Scientist: This site on the divalent-cation tolerance protein CutA, from Oikopleura dioica, mixes prolines and aromatic rings with charged side chains and exposed backbone. How can an 85-residue minibinder cover the greasy parts while satisfying the polar ones?

The target sequence is MSSAAIMMITCPSIAVAKKLARSAVKSRLAACGNIIPGMTSIYEWKGEICEEEEAYLLLKTQKSMSEAVIKFVKENHPYDVPCIVSVPLDSGNPEFLKWVKDQTGEK

The starting binder is SRHQREIVEDLKYVTRAGNRRADDPNGESFRKFAKFLLWVIEGLIEENKDSHPAAAAMLRDIHAKVEALVAAGGDRFDDVLEILN

Folding the sequences together gives this model.
């Protein structure tokens, strides 16, 4: 089991996803962010079934950064209850995983 | 321009999404959203100031109006949508 994780975050648009990703990378909360546009989200909210187009933001980071990423995203997201989940990475290209570690946390 | 219209349509979409997902839309949820929106607009101003100065000027105007709305105690997502129209 590696020390790395992907933080998965739903965003209302690519622009929001880009803003969060740039800020997270600049502050070393994540090594990189990938944005997947064109996601259809279906969910129930306040008694109604909602359907919306969203974008998925994937932040590659260390597991130890997860709480800081969650706090940052909660404070800077347009939803009251944004989807922010951590998916641990079991393994990967060791050079990439080392780079993720080197790009996150204090220098 | 088409670029300016695309920016405004995205901001409207995000505002409607925030309103739909708000637990208390005329209170804390709106204040949280307004802070978020100002932060996004500030980033868009920086992205556009050299390449699209007219878009940056439009965004500065929107930013000022959202700030004024909040300072006056405004608490409605619909007022933000009106600023964007």
């Amino acid at each position: 089991m590696s020390s790395a994780a992907i933080m998965m975050i739903t965003c209302p648009s690519i622009a929001v996803a880009k803003k969060l990703a740039r800020s997270a990378v600049k502050s070393r909360l994540a090594a990189c962010g990938n944005i997947i546009p064109g996601m259809t989200s279906i969910y129930e909210w306040k008694g109604e079934i909602c359907e919306e187009e969203e974008a998925y933001l994937l932040l590659k980071t260390q597991k130890s950064m997860s709480e800081a990423v969650i706090k940052f995203v909660k404070e800077n997201h347009p939803y009251d209850v944004p989807c922010i989940v951590s998916v641990p990475l079991d393994s990967g290209n060791p050079e990439f995983l080392k780079w993720v570690k080197d790009q996150t946390g204090e220098k | 321009s088409r670029h300016q219209r695309e920016i405004v349509e995205d901001l409207k979409y995000v505002t409607r999404a925030g309103n739909r997902r708000a637990d208390d839309p005329n209170g804390e949820s709106f204040r949280k959203f307004a802070k978020f929106l100002l932060w996004v607009i500030e980033g868009l101003i920086e992205e556009n100031k050299d390449s699209h100065p007219a878009a940056a000027a439009m965004l500065r105007d929107i930013h000022a109006k959202v700030e004024a709305l909040v300072a006056a105690g405004g608490d409605r997502f619909d007022d933000v949508l009106e600023i964007l129209n």

Colleague: Everything said here about structures and binding comes from computation, not measurement. The binder meets the site with two helices and the loop between them. Each trial is compared with the baseline, the best design so far.

Scientist: The first trial changes binder Tyr13 to Ile, Lys32 to Tyr and Phe36 to Gln. Tyr13, in helix 1, hydrogen-bonds to the target backbone at Glu53. In helix 2, Lys32 does likewise at Lys74, His77 and Tyr79, while Phe36 rests against target Val16, Asn76, His77 and Pro78. Is affinity likely gained or lost?

Colleague: Likely lost, and heavily. No reliable bound arrangement emerges, and the three mutations cannot be judged separately.

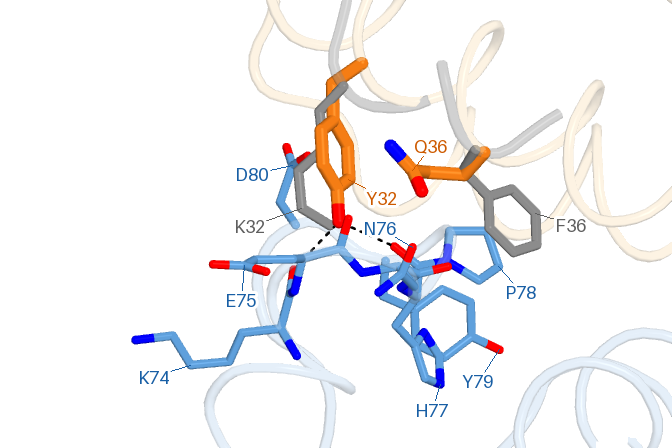
Binder Lys32 to Tyr and Phe36 to Gln beside target Lys74 through Asp80, with old side chains gray, new ones orange and target residues blue. The close-ups each come from a single predicted structure, whose polar contacts are dashed; the discussion ignores those that don't recur across predictions.

Scientist: Binder Glu47, in helix 2, forms a salt bridge with target Arg22. Does Glu47 to Thr push affinity up or down?

Colleague: Down, in the prediction. The binder's placement becomes uncertain, perhaps because short, neutral threonine cannot replace the charge pair.

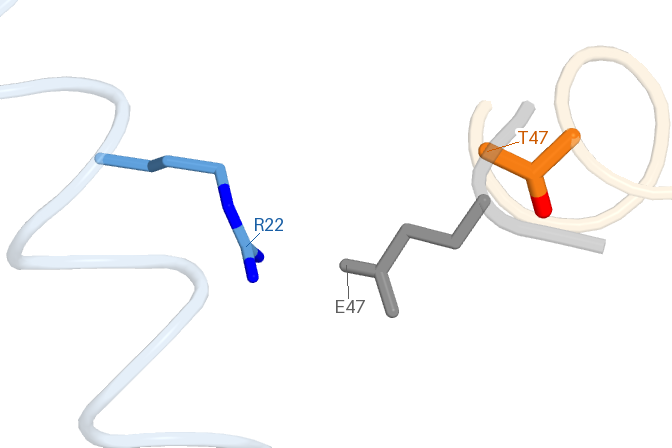
Binder Glu47 to Thr beside target Arg22.

Scientist: Binder Val14, in helix 1, nestles against target Pro12, Val16 and Pro78. Does Val14 to Thr diminish binding?

Colleague: No, predicted binding is about the same, and the baseline stays. Threonine keeps only Pro78, but binder Tyr13 picks up target Pro12, which may compensate.

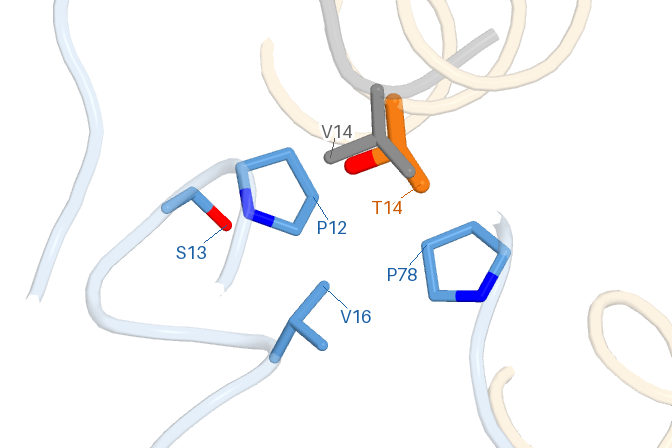
Binder Val14 to Thr beside target Pro12, Ser13, Val16 and Pro78.

Scientist: Binder Ala17, in helix 1, just grazes target Pro12, Glu52 and Tyr79. How does Ala17 to Ser affect the bound state?

Colleague: It is predicted to be greatly destabilised, with no dependable binding geometry. Such light contacts don't explain that, though burying an unpartnered hydroxyl could be costly.

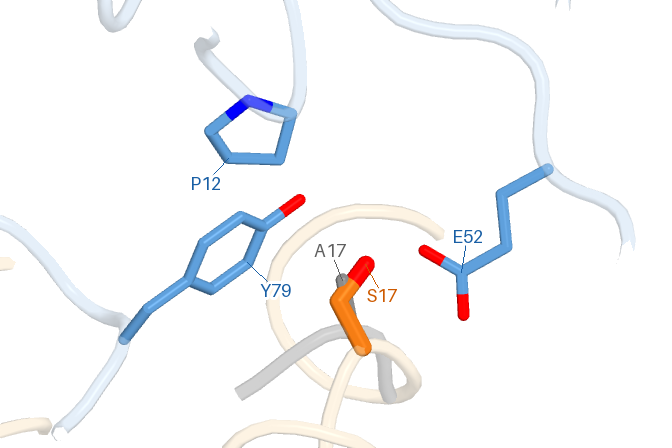
Binder Ala17 to Ser beside target Pro12, Glu52 and Tyr79.

Scientist: Binder Phe33, in helix 2, lies against target Pro78. Will the Phe33 to Leu variant bind worse?

Colleague: Yes, it is expected to, and its position on the target is unclear. Aromatic faces stack well on proline, which leucine probably cannot imitate.

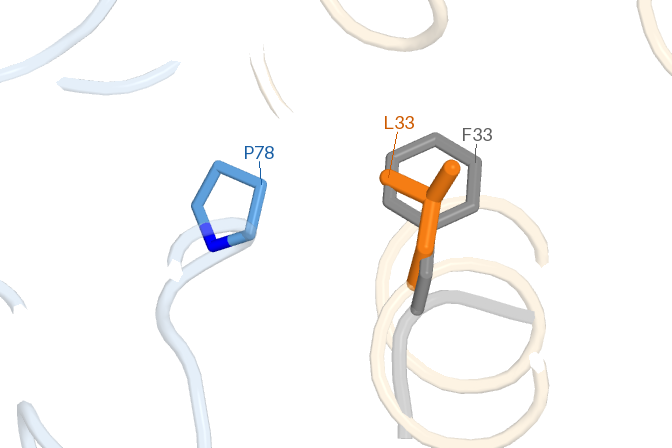
Binder Phe33 to Leu beside target Pro78.

Scientist: Binder Tyr13 bonds to the backbone of target Glu53. Is Tyr13 to His tolerated without loss of affinity?

Colleague: Yes, with predicted affinity essentially unchanged. Histidine bonds to the target backbone at both Pro12 and Glu53, and binder Ala17 settles against target Tyr79. It apparently fills tyrosine's role without improving on it, so the starting design remains the baseline.

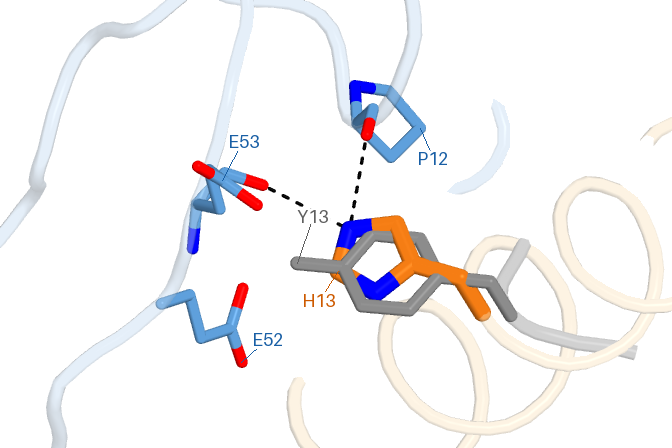
Binder Tyr13 to His beside target Pro12, Glu52 and Glu53.

Scientist: In the binder's loop, Asp23 hydrogen-bonds through its backbone to target Asp80. Is Asp23 to Leu likely to gain or lose affinity?

Colleague: Likely to gain a great deal, and it becomes the baseline. Leucine keeps the backbone bond and leans against target Trp45 and Asp80. It plausibly helps both by covering nonpolar surface and by removing a negative charge near another.

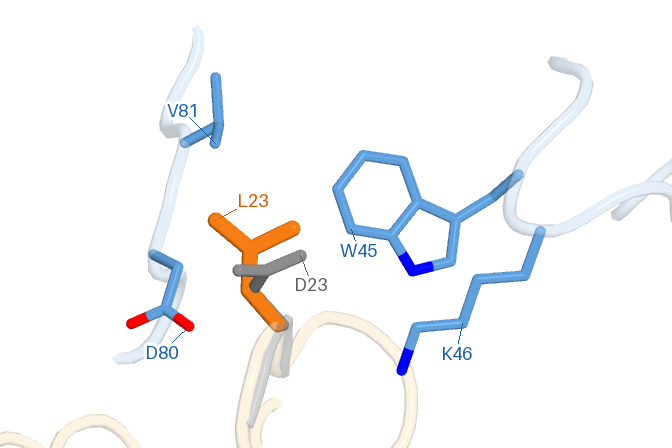
Binder Asp23 to Leu beside target Trp45, Lys46, Asp80 and Val81.

Scientist: Binder Arg2 to Gln, Tyr13 to Lys and Lys49 to Glu come together. Arg2 in helix 1 and Lys49 in helix 2 have no lasting target contact, while Tyr13 bonds to target Glu53's backbone. In your view, does affinity go up or down?

Colleague: Up, as modelled, and all three join the baseline. Lys13 bonds to the target backbone at Pro12 and Glu53, while the other two still lack persistent contacts. No single mutation can take the credit, particularly as histidine reaches the same partners without a gain.

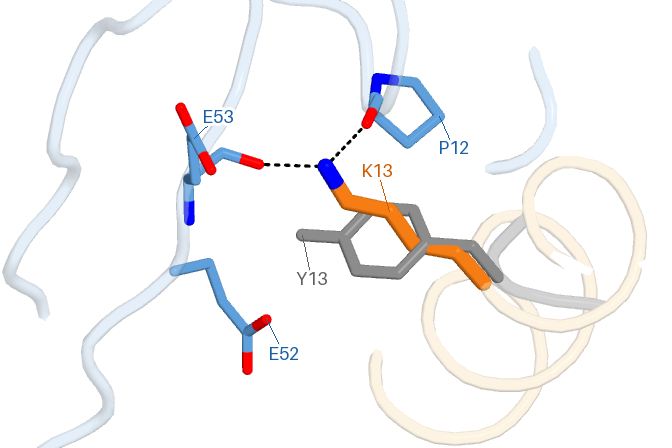
Binder Tyr13 to Lys beside target Pro12, Glu52 and Glu53.

Scientist: Binder Lys32 bonds to the target backbone at Lys74, His77 and Tyr79. Is binding diminished by Lys32 to Leu?

Colleague: Yes, predicted binding is sharply diminished. Leucine finds no stable partner. Lysine's ammonium group probably serves a cluster of backbone carbonyls, to which a hydrocarbon can donate nothing.

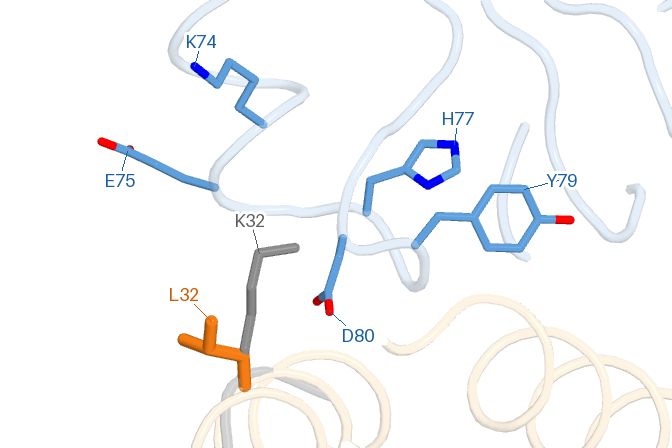
Binder Lys32 to Leu beside target Lys74, His77 and Tyr79.

Scientist: Consider binder Arg20 to Tyr, Arg21 to Leu and Glu47 to Tyr. In helix 1, Arg20 pairs with target Glu52 and bonds through its backbone to Trp45. Arg21 pairs with target Glu54, lies against Tyr43 and Tyr79, and hydrogen-bonds to Tyr43. Glu47 pairs with target Arg22. How would you characterise the impact on the bound state?

Colleague: The modelled complex is strongly destabilised. Tyr20 hydrogen-bonds with target Trp45 and Lys46 and touches Trp45 and Cys50. Leu21 meets target Tyr43, Trp45 and Tyr79, while Tyr47 only brushes target Lys18. The salt bridges vanish, as does binder Ala22's backbone bond to target Lys46. The new contacts seemingly cannot repay those losses, though each mutation's share is unknown.

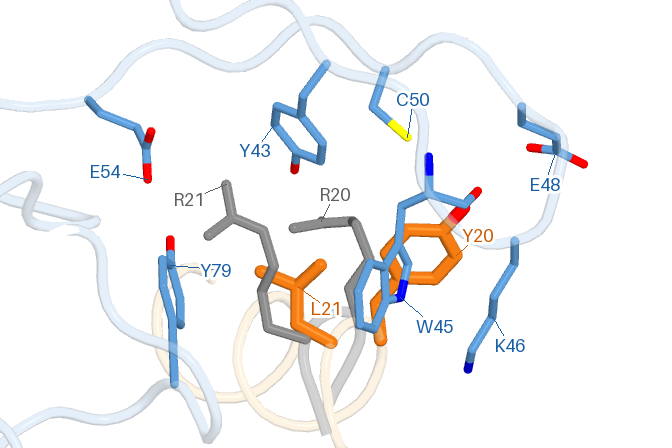
Binder Arg21 to Leu and Arg20 to Tyr beside target Tyr43, Trp45, Lys46, Cys50, Glu54 and Tyr79.

Scientist: Binder Lys13 bonds to the target backbone at Pro12 and Glu53. Is the Lys13 to Met variant going to bind worse?

Colleague: Yes, far worse by prediction. Methionine touches target Ser13 but makes neither bond. Binder Trp39 also loses target Phe72, and binder Val40 loses target Lys19. Tyrosine, histidine and lysine can all donate hydrogen bonds, which is probably what methionine lacks here.

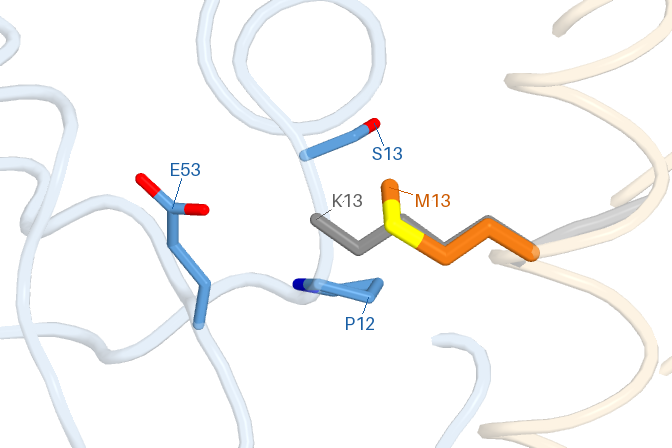
Binder Lys13 to Met beside target Pro12, Ser13 and Glu53.

Scientist: Binder Asp10, in helix 1, hydrogen-bonds to target Ser13. Is Asp10 to Tyr tolerated?

Colleague: No, much of the computed affinity is lost. Tyrosine trades that bond for contact with target Ala15 and Val16. Binder Lys13 loses its bonds to the target backbone, and binder Val14 loses target Pro12, suggesting that the bulky ring displaces this stretch of helix.

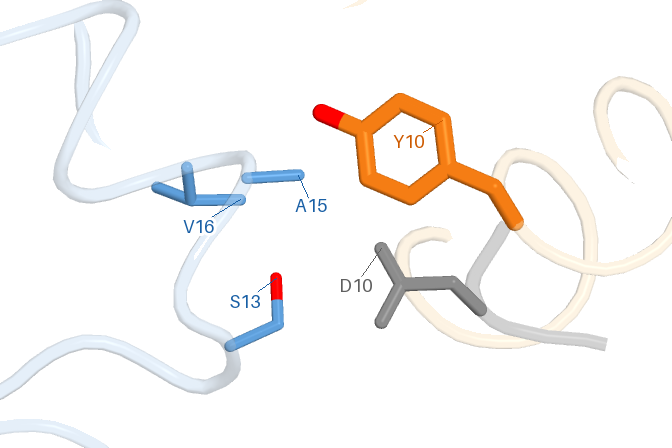
Binder Asp10 to Tyr beside target Ser13, Ala15 and Val16.

Scientist: Binder Arg21 engages target Tyr43, Tyr79 and Glu54. Assess whether Arg21 to Lys gains or loses affinity.

Colleague: It is predicted to lose affinity. Lysine still lies against both tyrosines and pairs with target Glu52 as well as Glu54, but the hydrogen bond to Tyr43 goes. Arginine's flat, hydrogen-bonding head seems to matter beyond its charge.

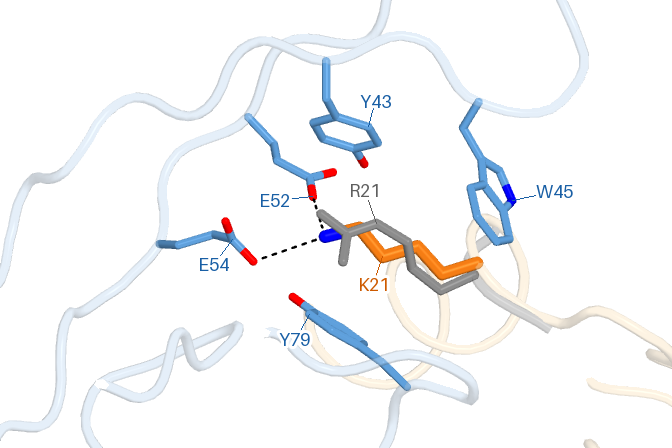
Binder Arg21 to Lys beside target Tyr43, Glu52, Glu54 and Tyr79.

Scientist: Binder Phe33 covers target Pro78. Which way does Phe33 to Val push affinity?

Colleague: Down, as computed. Valine scarcely reaches the proline. Binder Val14 loses target Pro12, binder Arg21 its bond to target Tyr43, and binder Val40 its contact with target Lys19. As with leucine, a smaller aliphatic group appears a poor substitute for the ring.

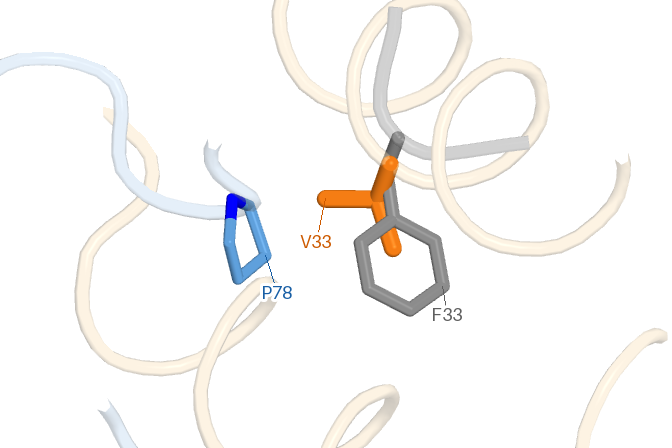
Binder Phe33 to Val beside target Pro78.

Scientist: Binder Glu47 pairs with target Arg22. Does Glu47 to Lys diminish binding?

Colleague: Yes, in the prediction. Lysine sits near the like charges of target Lys18 and Arg22. Binder Leu23 gains target Val81, but binder Arg21 loses its bond to target Tyr43, and binder Trp39 and Val40 lose target Phe72 and Lys19 respectively. Since neutral threonine also does worse, the missing salt bridge is the likely common cause.

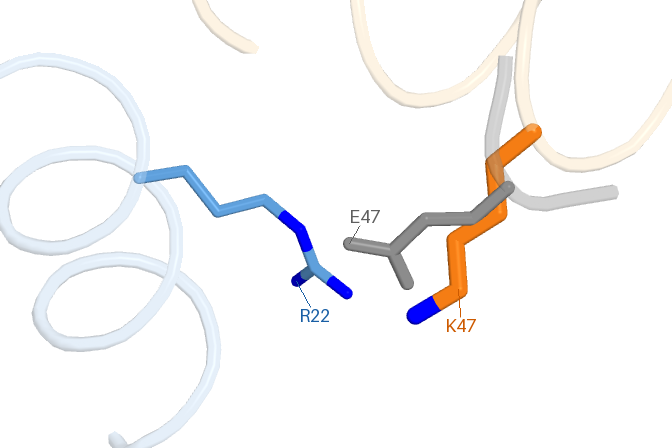
Binder Glu47 to Lys beside target Arg22.

Scientist: Binder Val40, in helix 2, touches target Lys19. What does Val40 to Leu do to the bound state?

Colleague: It is predicted to be greatly stabilised, making this the baseline. Leucine keeps Lys19 and also reaches target Ala15 and Val16, probably filling nonpolar space that valine leaves open.

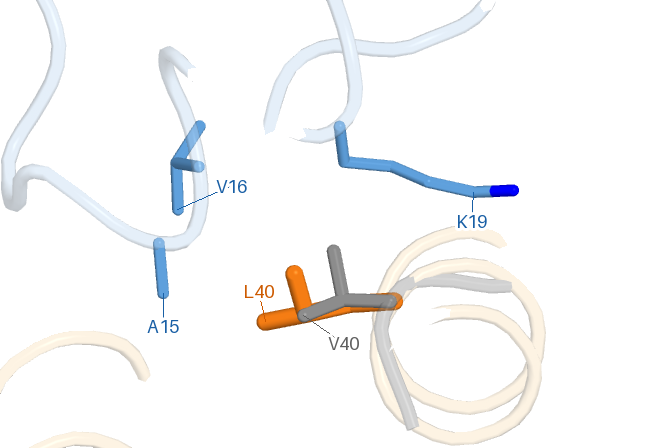
Binder Val40 to Leu beside target Ala15, Val16 and Lys19.

Scientist: Which design is best overall?

Colleague: The one carrying Arg2 to Gln, Tyr13 to Lys, Asp23 to Leu, Val40 to Leu and Lys49 to Glu. Its interface is confidently modelled, and its predicted binding is far better than the starting design's.

Its sequence is SQHQREIVEDLKKVTRAGNRRALDPNGESFRKFAKFLLWLIEGLIEENEDSHPAAAAMLRDIHAKVEALVAAGGDRFDDVLEILN

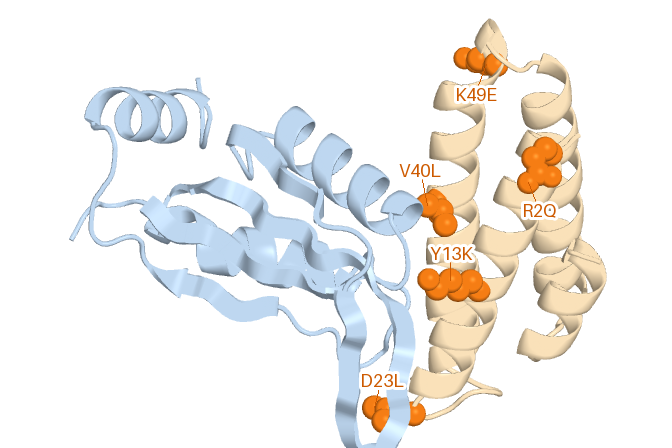
The whole final complex, with the target pale blue, the binder pale orange and side chains that differ from the start as orange spheres.

Scientist: What does this target want from a binder?

Colleague: The predictions favor added nonpolar contact around an intact polar network. That means leucine at binder position 23, against target Trp45, and at 40, against target Ala15, Val16 and Lys19, with Phe33 kept over target Pro78. Binder Phe36 and Trp39 also make broad contact, though neither is tested alone.

The favored polar groups are Asp10 for target Ser13, a donor at 13 and lysine at 32 for the target backbone, Arg21 for target Tyr43 and Glu54, and Glu47 for target Arg22. Binder Arg20 pairs with target Glu52, but its contribution is not isolated, and position 14 accepts valine or threonine.

The predictions disfavor greasy replacements at binder positions 13 and 32, tyrosine's bulk at 10, serine for the alanine at 17, lysine at 21, smaller aliphatic groups at 33, and losing the negative charge at 47.